The target was a UPF0033 domain-containing protein from Actinobacillus, with the sequence: MMEIRRLDFRGYMCPMPVLMAHRALKQLPPHTQILFRLNKQSDIRDFELLCDEMGLVLKEKRESEDEIQLVIVSLD
The starting binder was an antibody Fv, with VH and VL each numbered sequentially from its first residue: VH: EVKLEESGGGLVQPGGSMKLSCAASGFTFSDYAMDWVRQSPEKGLEWVAEIFNKELNYAIHYAESVKGRFTVSRDDSKSSVYLQMNSLRAEDTGIYYCSGIEFDYWGQGTLVTVSA VL: QVVLTQSPGIMSASPGEKVTITCSASSSLMLIYWFQQKPGTSPKLWIYSTSNLASGVPARFRGSGSGTSYSLTISRMEAEDAATYYCQQQEFTPLTFGGGTKLEIK

Here is the predicted structure of the unmutated complex.
Amino acid sequence: MMEIRRLDFRGYMCPMPVLMAHRALKQLPPHTQILFRLNKQSDIRDFELLCDEMGLVLKEKRESEDEIQLVIVSLD
Amino acid sequence: EVKLEESGGGLVQPGGSMKLSCAASGFTFSDYAMDWVRQSPEKGLEWVAEIFNKELNYAIHYAESVKGRFTVSRDDSKSSVYLQMNSLRAEDTGIYYCSGIEFDYWGQGTLVTVSA
Amino acid sequence: QVVLTQSPGIMSASPGEKVTITCSASSSLMLIYWFQQKPGTSPKLWIYSTSNLASGVPARFRGSGSGTSYSLTISRMEAEDAATYYCQQQEFTPLTFGGGTKLEIK
């Protein structure tokens, strides 16, 4: 079954979350997803652009009271 | 206020079965993964199982030591997660915690003792 | 699987002393998490994402590290800091904890 990795970036300010995400996503094996936890001040557009650049899919984005959750998956 | 409460622990013989429950409140349960973690003096903290939310297709993974013997499940309508434990062994003895919001919160634990 | 090795297993510190606890990973990680546990209680999230203090954690605590080498530091030991500290990684399945470091007050 598809592995889901968890990375909590809530304590980091722009641009660190997207830079750290880029590093993690460069090494993403096939059939693996990453669940990112971000603080409410994070700019989701940075992640959308990153996914566009890398040919990845932003599968889910969800905003709760205290955080933003994103799920990014490799197409292959 | 986030609360997690485990229940269902007790004394059981090797080869027996037991079902643990964890009731959650104070957060939107259906939005988050839930985990089971156990603790023993010999092994310290040991992750047992994870079950993701609906948006991640309720994906489930187990520690190798329990795979094939334990089954994790959840009921979002009851804000509860469960651990069915079969073919219990002495090394399964420990305090079993549920954790929520990725490990931000832990319950008080329920003691499972597997003894002949 | 990623093995987390904590050092030391047990240590003592006098009030006011600087304390450093280490966590070594068998393969490179992006983030580490720390939990504090006192006898008779469940673990509490203490430091998340390597360097970020959980709510209510005193400013004397610091987390640092990268790759395979991580640490938790207390700048000035206080009696209430006596506890067992566990590191954890959530990045790779199976999720794993370190063996713990029991910190005692002298």
């Amino acid at each position: 079954m598809m592995e889901i990795r968890r990375l909590d970036f809530r304590g980091y300010m722009c641009p660190m979350p997207v830079l750290m995400a880029h590093r993690a996503l460069k090494q993403l094996p096939p059939h693996t997803q990453i669940l990112f936890r971000l603080n409410k001040q994070s700019d989701i557009r940075d992640f959308e652009l990153l996914c566009d650049e890398m040919g990845l899919v932003l599968k889910e984005k969800r905003e709760s009271e205290d955080e933003i959750q994103l799920v990014i998956v490799s197409l292959d | 206020e986030v609360k997690l409460e485990e229940s269902g622990g007790g004394l059981v013989q090797p080869g027996g079965s037991m079902k643990l429950s964890c009731a959650a409140s104070g957060f939107t349960f259906s939005d988050y993964a839930m985990d089971w973690v156990r603790q023993s003096p010999e092994k310290g903290l040991e992750w047992v199982a994870e079950i993701f939310n609906k948006e991640l297709n309720y994906a489930i993974h187990y520690a190798e030591s329990v795979k094939g013997r334990f089954t994790v499940s959840r009921d979002d309508s009851k804000s509860s997660v469960y651990l069915q434990m079969n073919s219990l062994r002495a090394e399964d003895t420990g305090i079993y915690y549920c954790s929520g919001i990725e490990f931000d919160y832990w319950g008080q634990g329920t003691l499972v003792t597997v003894s002949a | 699987q990623v093995v987390l090795t904590q050092s030391p297993g047990i240590m003592s510190a006098s009030p006011g002393e600087k304390v450093t606890i280490t966590c070594s990973a068998s393969s490179s990680l992006m983030l580490i998490y720390w939990f504090q546990q006192k006898p008779g209680t469940s673990p509490k999230l203490w430091i998340y994402s390597t360097s970020n203090l959980a709510s209510g954690v005193p400013a004397r605590f610091r987390g640092s590290g990268s790759g395979t080498s991580y640490s938790l530091t207390i700048s000035r030991m206080e009696a209430e800091d006596a506890a067992t500290y566990y590191c954890q990684q959530q990045e790779f399945t199976p999720l794993t904890f370190g063996g713990g470091t029991k910190l005692e007050i002298k």
All structures and binding outcomes described here were computed, not measured, and should not be taken as experimental results.

The first variant, VH E55D/VL L31Q, changed two CDR residues. E55 had lain against target E60, and L31 had contacted L7, D8, F9 and Y12. Versus the baseline, this variant was predicted to be about an equally good binder, and the baseline was kept. D55 stayed near E60, a like charge, but paired with R62. Q31 kept L7 and D8 and hydrogen-bonded to the D8 backbone, while VL Y33 lost its own bond there. The new polar contacts probably offset the lost apolar ones.

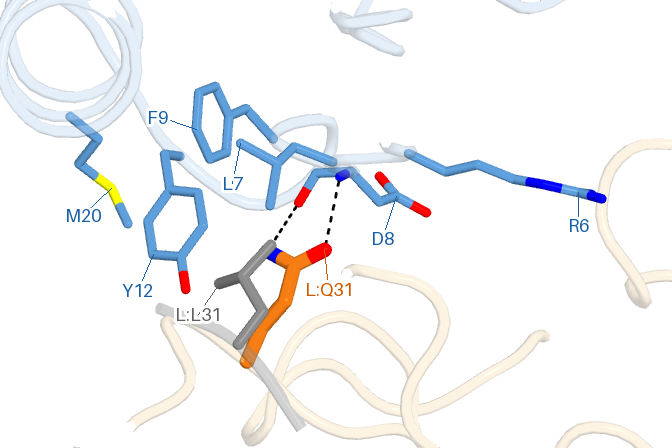
VL L31Q, with the old side chain in gray, the new one in orange and target residues R6, L7, D8, F9, Y12 and M20 in blue. The close-ups each come from a single predicted structure, whose polar contacts are dashed; only those that persist from model to model count as bonds in the text.

The next variant was VL S51D/T93R. S51 (CDR-L2) had only grazed Y12, and T93 (CDR-L3) had hydrogen-bonded to E3 through its backbone. The predicted interface was likely worse than that of the baseline, which was retained. D51 gained a hydrogen bond to Y12, but VL L31 lost its contact with that residue. R93 hydrogen-bonded to the I4 backbone, yet sat close to R6; repulsion between the two positive charges may have contributed.

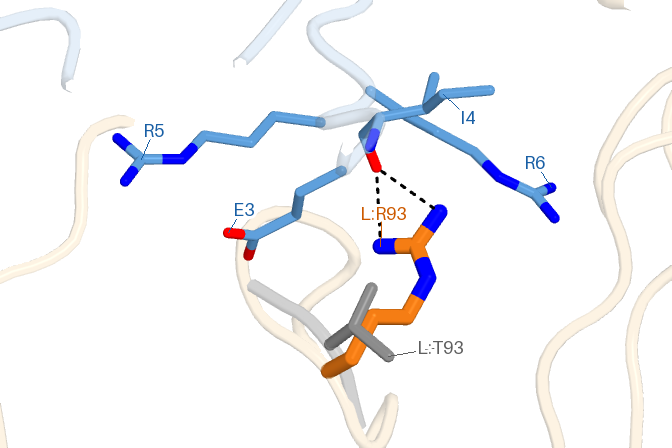
VL T93R, shown with target residues E3, I4, R5 and R6.

Three VH changes were then combined as D31L/E55G/L56P. D31 (CDR-H1) had formed a salt bridge with R62, E55 had lain against E60, and L56 (CDR-H2) had contacted I4 and V71. The variant was predicted to engage the target less tightly than the baseline did, and was not carried forward. L31 still touched R62 but without a salt bridge, G55 made only marginal contacts, and P56 kept I4 but lost V71. Loss of the negative charge facing R62 was a plausible contributor.

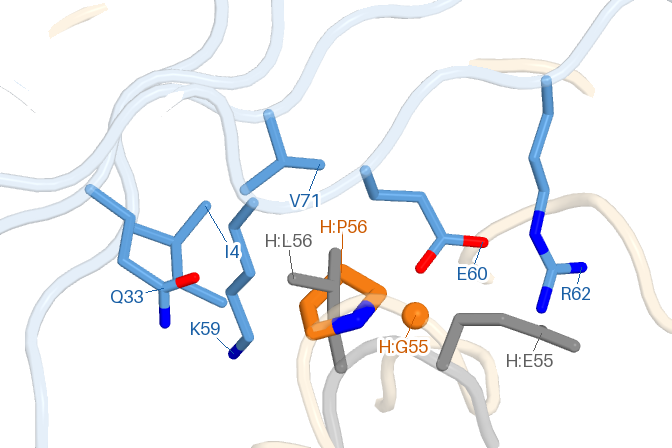
VH L56P and E55G, shown with target residues I4, Q33, K59, E60, R62 and V71.

VH L56W/VL L31I altered two apolar residues, the first contacting I4 and V71 and the second L7, D8, F9 and Y12. The model rated the pair a large downgrade to binding, so the baseline stood. W56 actually reached more of the target, adding Q33 and L35, and VL S49 and Y33 gained hydrogen bonds to D8. Against this, I31 lost L7 and VH F52 lost R6. The bulk of tryptophan may have disturbed its surroundings, but the contacts did not account for the size of the drop.

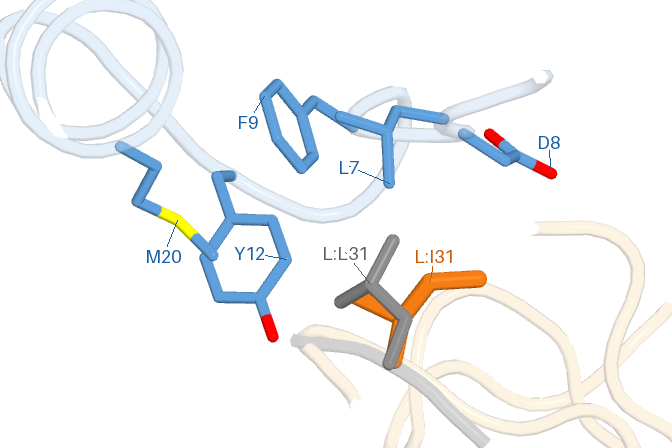
VL L31I, shown with target residues L7, D8, F9, Y12 and M20.

The VH D31N/VL Q90N/VL T93Y variant changed the R62 salt-bridge partner, a CDR-L3 residue that shared a backbone-to-backbone hydrogen bond with R6, and the residue whose backbone bonded to E3. Versus the baseline, it was probably the weaker binder by prediction, and it was set aside. N31 kept a hydrogen bond to R62, N90 and Y93 lay against R6 and E3 without the earlier backbone bonds, and VL E91 gained a salt bridge with R5. Asparagine, being neutral, could not replace the salt bridge of D31, which may explain part of the loss.

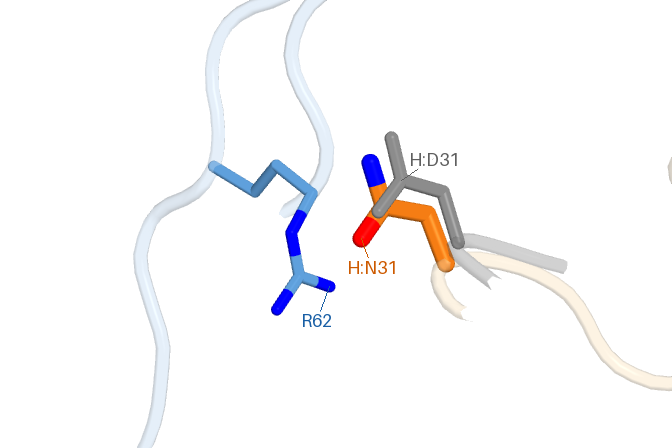
VH D31N, shown with target residue R62.

VL Y33R/S49K placed two basic residues where the baseline had contacted D8. The Y33 and S49 side chains had each hydrogen-bonded to the D8 backbone, and the S49 backbone had also bonded to Y12. The predicted interface was likely far worse than that of the baseline, which remained in place. The model gave no dependable placement, so no new contacts could be read. Lysine is much larger than serine, and crowding at position 49 was one possible cause.

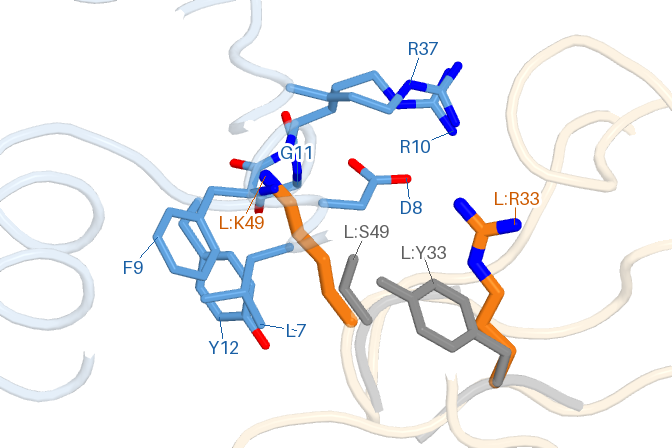
VL S49K and Y33R, with the variant laid onto the earlier design's pose beside target residues L7, D8, F9, R10, G11, Y12 and R37.

In VH E102D/VL M30F, the changed residues were a CDR-H3 acid that formed a salt bridge with R6 and lay against R37, and a CDR-L1 methionine that contacted L7, F9, M20, R23 and A24. The variant was predicted to engage the target about as tightly as the baseline did, and the baseline was unchanged. D102 formed salt bridges with both R6 and R37, whereas F30 kept only L7, R23 and A24. Retaining the acid probably helped to offset the lost apolar contacts.

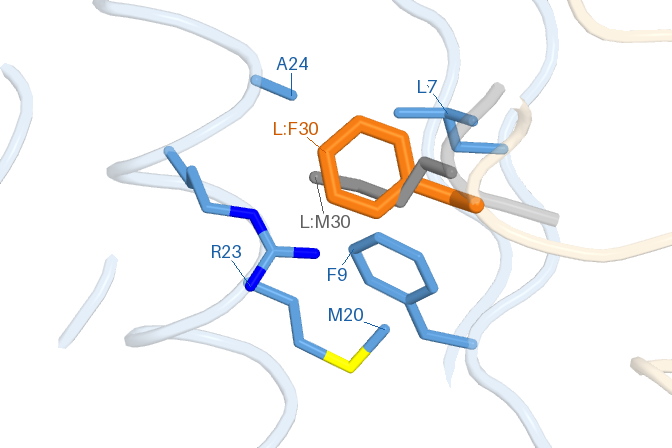
VL M30F, shown with target residues L7, F9, M20, R23 and A24.

VH E55K/E102V reversed the charge of the residue beside E60 and removed that of the residue facing R6 and R37. The prediction made this a downgrade to binding, and neither change was kept. K55 formed a salt bridge with E60, as opposite charges would allow. V102 still touched R6 and R37, but an apolar side chain could not pair with either arginine, a likely cost.

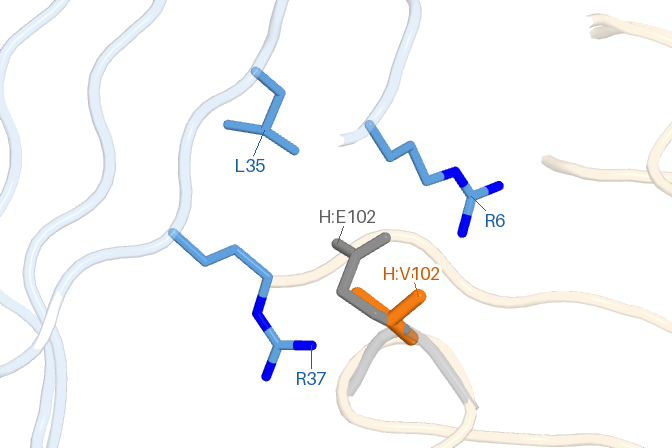
VH E102V, shown with target residues R6, L35 and R37.

VH L56M/VL S49F/VL S51F combined a change at the I4 and V71 contact with two phenylalanines in CDR-L2, where S49 had bonded to D8 and Y12 and S51 had made slight contact with Y12. Versus the baseline, this was probably a far weaker binder by prediction, and the baseline was kept. No trustworthy binding arrangement emerged. Phenylalanine could not supply the side-chain hydrogen bond of S49, although the three changes were not separated.

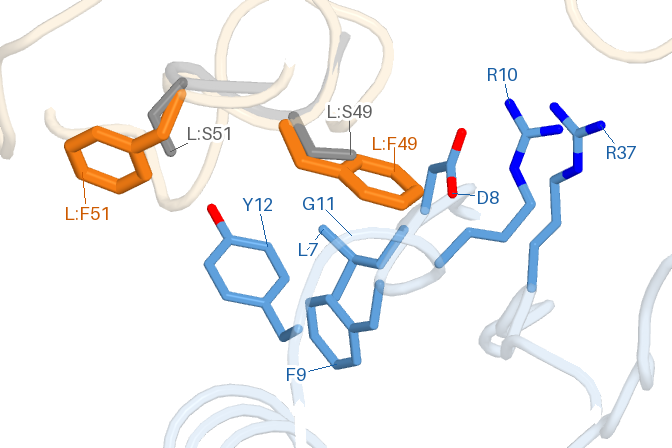
VL S49F and S51F, with the variant laid onto the earlier design's pose beside target residues L7, D8, F9, R10, G11, Y12 and R37.

VH L56F/VH D104N/VL S51D again altered position 56 and also D104, a CDR-H3 acid that formed salt bridges with R10 and R37 despite lying near D8. S51 had only brushed Y12. The predicted interface was likely far worse than that of the baseline, which was retained. F56 added Q33 to its contacts and D51 bonded to Y12, but N104 hardly met R10 or R37. VH F52 also lost R6, and VL Q90 lost its backbone bond there. The missing charge at position 104 was a reasonable partial explanation.

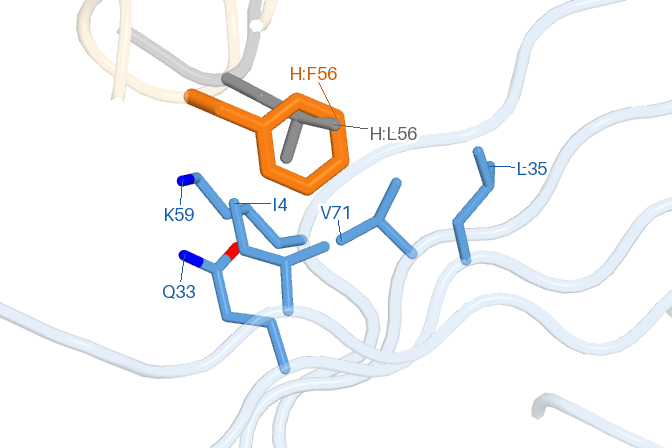
VH L56F, shown with target residues I4, Q33, L35, K59 and V71.

VL Y48W/S49R enlarged two neighbors: Y48, a framework residue lying against R10, and S49, which bonded to D8 and Y12. The variant was predicted to engage the target far less tightly than the baseline did, and was dropped. Its placement was too uncertain for contacts to be assigned. Added bulk, or a positive charge near R10, may have been unfavorable.

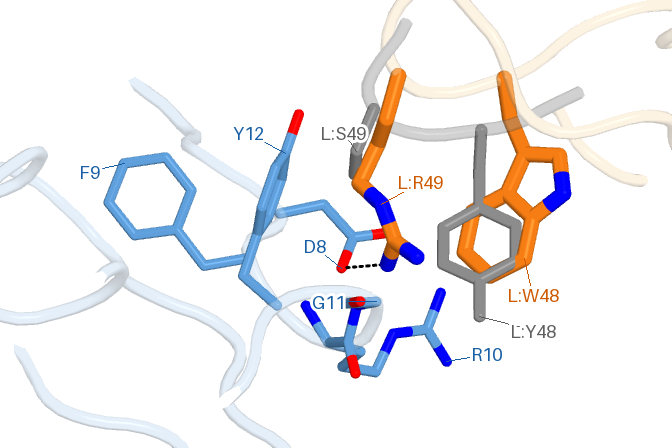
VL S49R and Y48W, shown with target residues D8, F9, R10, G11 and Y12.

VL F92L/L95R changed two CDR-L3 residues, F92 lying against R5 and L95 making slight contact with R6. The pair was predicted to be an upgrade to binding, and it became the new baseline. L92 kept R5. R95 hydrogen-bonded to the I4 backbone and lay along R6 despite the like charge. VL E91 took over the backbone-to-backbone bond to R6 from Q90, VH L56 reached K59, and VH E102 bonded to Q69. The new polar contact of R95 was a plausible source of the gain, though F92L was not tested apart from it.

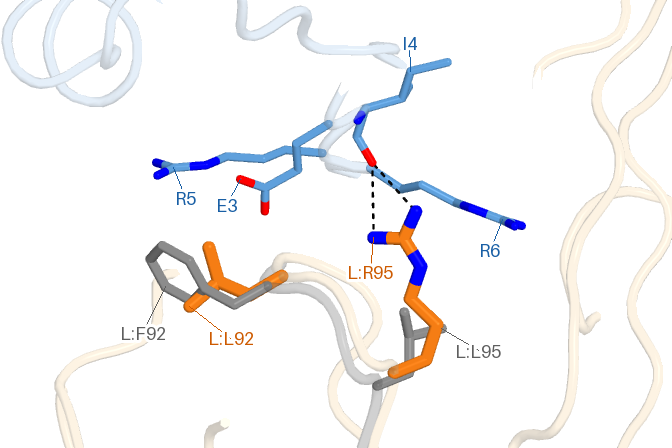
VL L95R and F92L, shown with target residues E3, I4, R5 and R6.

From this baseline, VH L56G/VH E102L/VL R95L removed the side chain contacting K59 and V71, the acid engaging R6, R37 and Q69, and the newly introduced arginine, while leaving L92 in place. Versus the baseline, the variant was probably a far weaker binder by prediction, and none of its changes was kept. The model could not settle on a pose. Two charged side chains with polar partners had been lost together, which may have contributed, but no single change could be blamed.

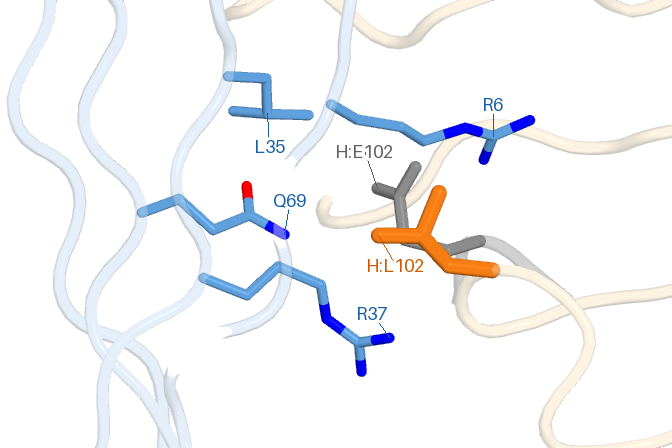
VH E102L, shown with target residues R6, L35, R37 and Q69.

VH N53S/VL Y48F/VL E91I affected a CDR-H2 residue near R62, the framework tyrosine against R10, and a CDR-L3 residue that contacted L7 and shared a backbone bond with R6. The predicted interface was likely about equal to that of the baseline, which stayed as it was. S53 remained marginal, F48 still lay against R10, and I91 kept both L7 and the backbone bond. VL M30 lost A24 and S49 lost its bond to Y12. The result probably reflected how little these side chains depended on their polar groups.

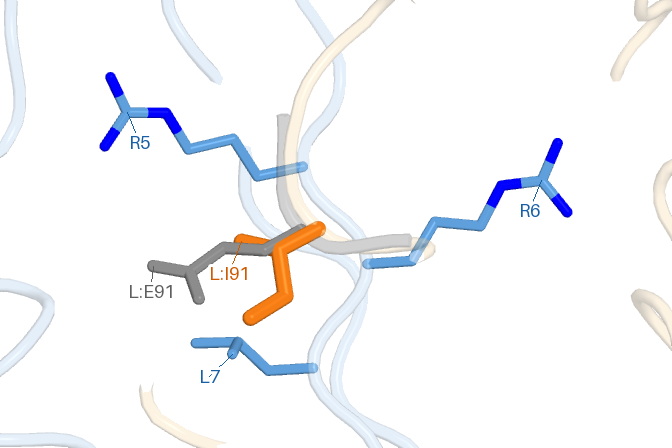
VL E91I, shown with target residues R5, R6 and L7.

VH F27G/VH N53M/VL L31M changed a CDR-H1 residue without steady target contact, the marginal N53, and the leucine contacting L7, D8, F9 and Y12. The variant was predicted to engage the target more tightly than the baseline did, and it became the new baseline. G27 remained without contact, M53 reached L35, and M31 kept all its contacts except Y12. VH F52 also met L35, Y32 met E67, and the D31 backbone bonded to Q69, while L56 lost K59 and E102 lost Q69. Apolar contact with L35 was a likely benefit, but the three changes were not isolated.

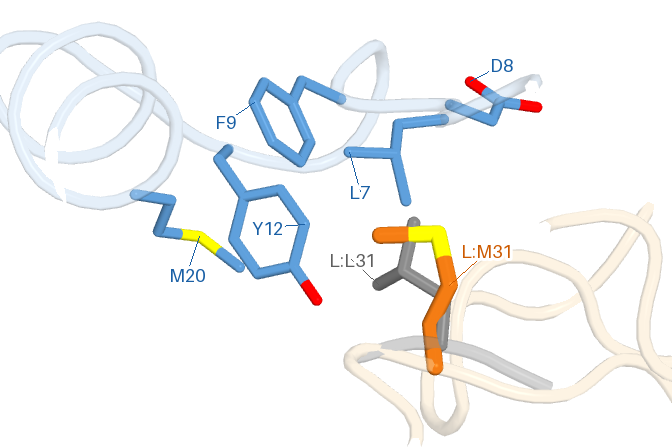
VL L31M, shown with target residues L7, D8, F9, Y12 and M20.

VH F52L/VH D104A/VL N52E altered the phenylalanine contacting I4, R6 and L35, the acid paired with R10 and R37, and a CDR-L2 residue lying against G11. The prediction was a large downgrade to binding, and the baseline was retained. L52 kept only I4, A104 had no steady contact, and E52 still met G11. VH M53 also lost L35. Loss of the D104 charge and of the larger aromatic at position 52 probably both mattered, in unknown proportion.

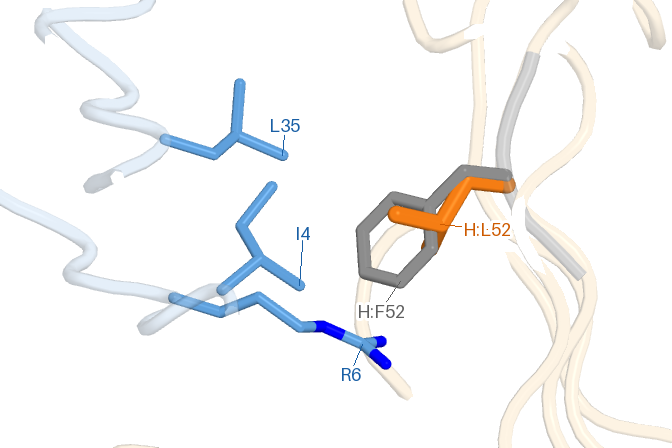
VH F52L, shown with target residues I4, R6 and L35.

The best design overall was therefore the VH F27G/VH N53M/VL L31M variant, which also carried VL F92L/L95R and was predicted to bind far better than the starting Fv: VH: EVKLEESGGGLVQPGGSMKLSCAASGGTFSDYAMDWVRQSPEKGLEWVAEIFMKELNYAIHYAESVKGRFTVSRDDSKSSVYLQMNSLRAEDTGIYYCSGIEFDYWGQGTLVTVSA VL: QVVLTQSPGIMSASPGEKVTITCSASSSLMMIYWFQQKPGTSPKLWIYSTSNLASGVPARFRGSGSGTSYSLTISRMEAEDAATYYCQQQELTPRTFGGGTKLEIK

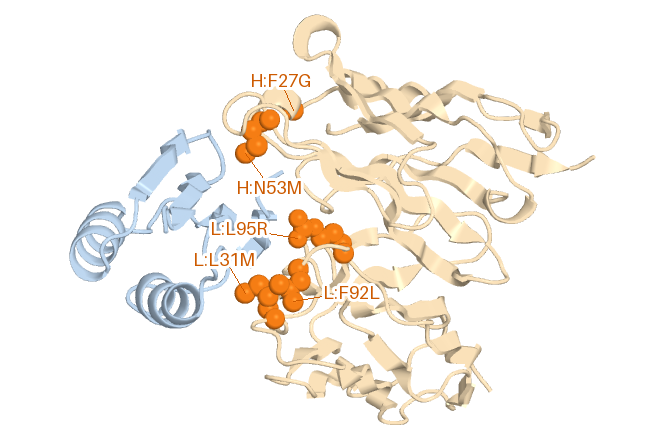
The whole final complex, with the target in pale blue, the binder in pale orange and the side chains that differ from the start as orange spheres.

Taken together, the predictions favored a binder that set acids against the target's arginines and apolar side chains against its exposed strand. On VH, D35, E50 and E102 faced R6, D104 faced R10 and R37, and D31 faced R62. Aspartate was tolerated at 102, but every variant with a neutral residue at 31, 102 or 104 fared worse, always alongside other changes. Position 55 accepted either acid. F52 and M53 suited the area around I4 and L35. Leucine at 56 was never bettered, though none of its replacements was tested alone.

On VL, position 49 appeared to need a small residue able to hydrogen-bond near D8 and Y12, since lysine, phenylalanine and arginine all accompanied large predicted losses. Positions 30 and 31 favored flexible or apolar side chains near L7; methionine served at both, and phenylalanine at 30 and glutamine at 31 were tolerated. R95 was favored beside the I4 backbone even though R6 lay close, whereas arginine at 93 appeared only in a weaker variant. The predictions therefore advised against bulk at VL 49, neutral replacements for the VH acids, and judging a change by its number of contacts alone.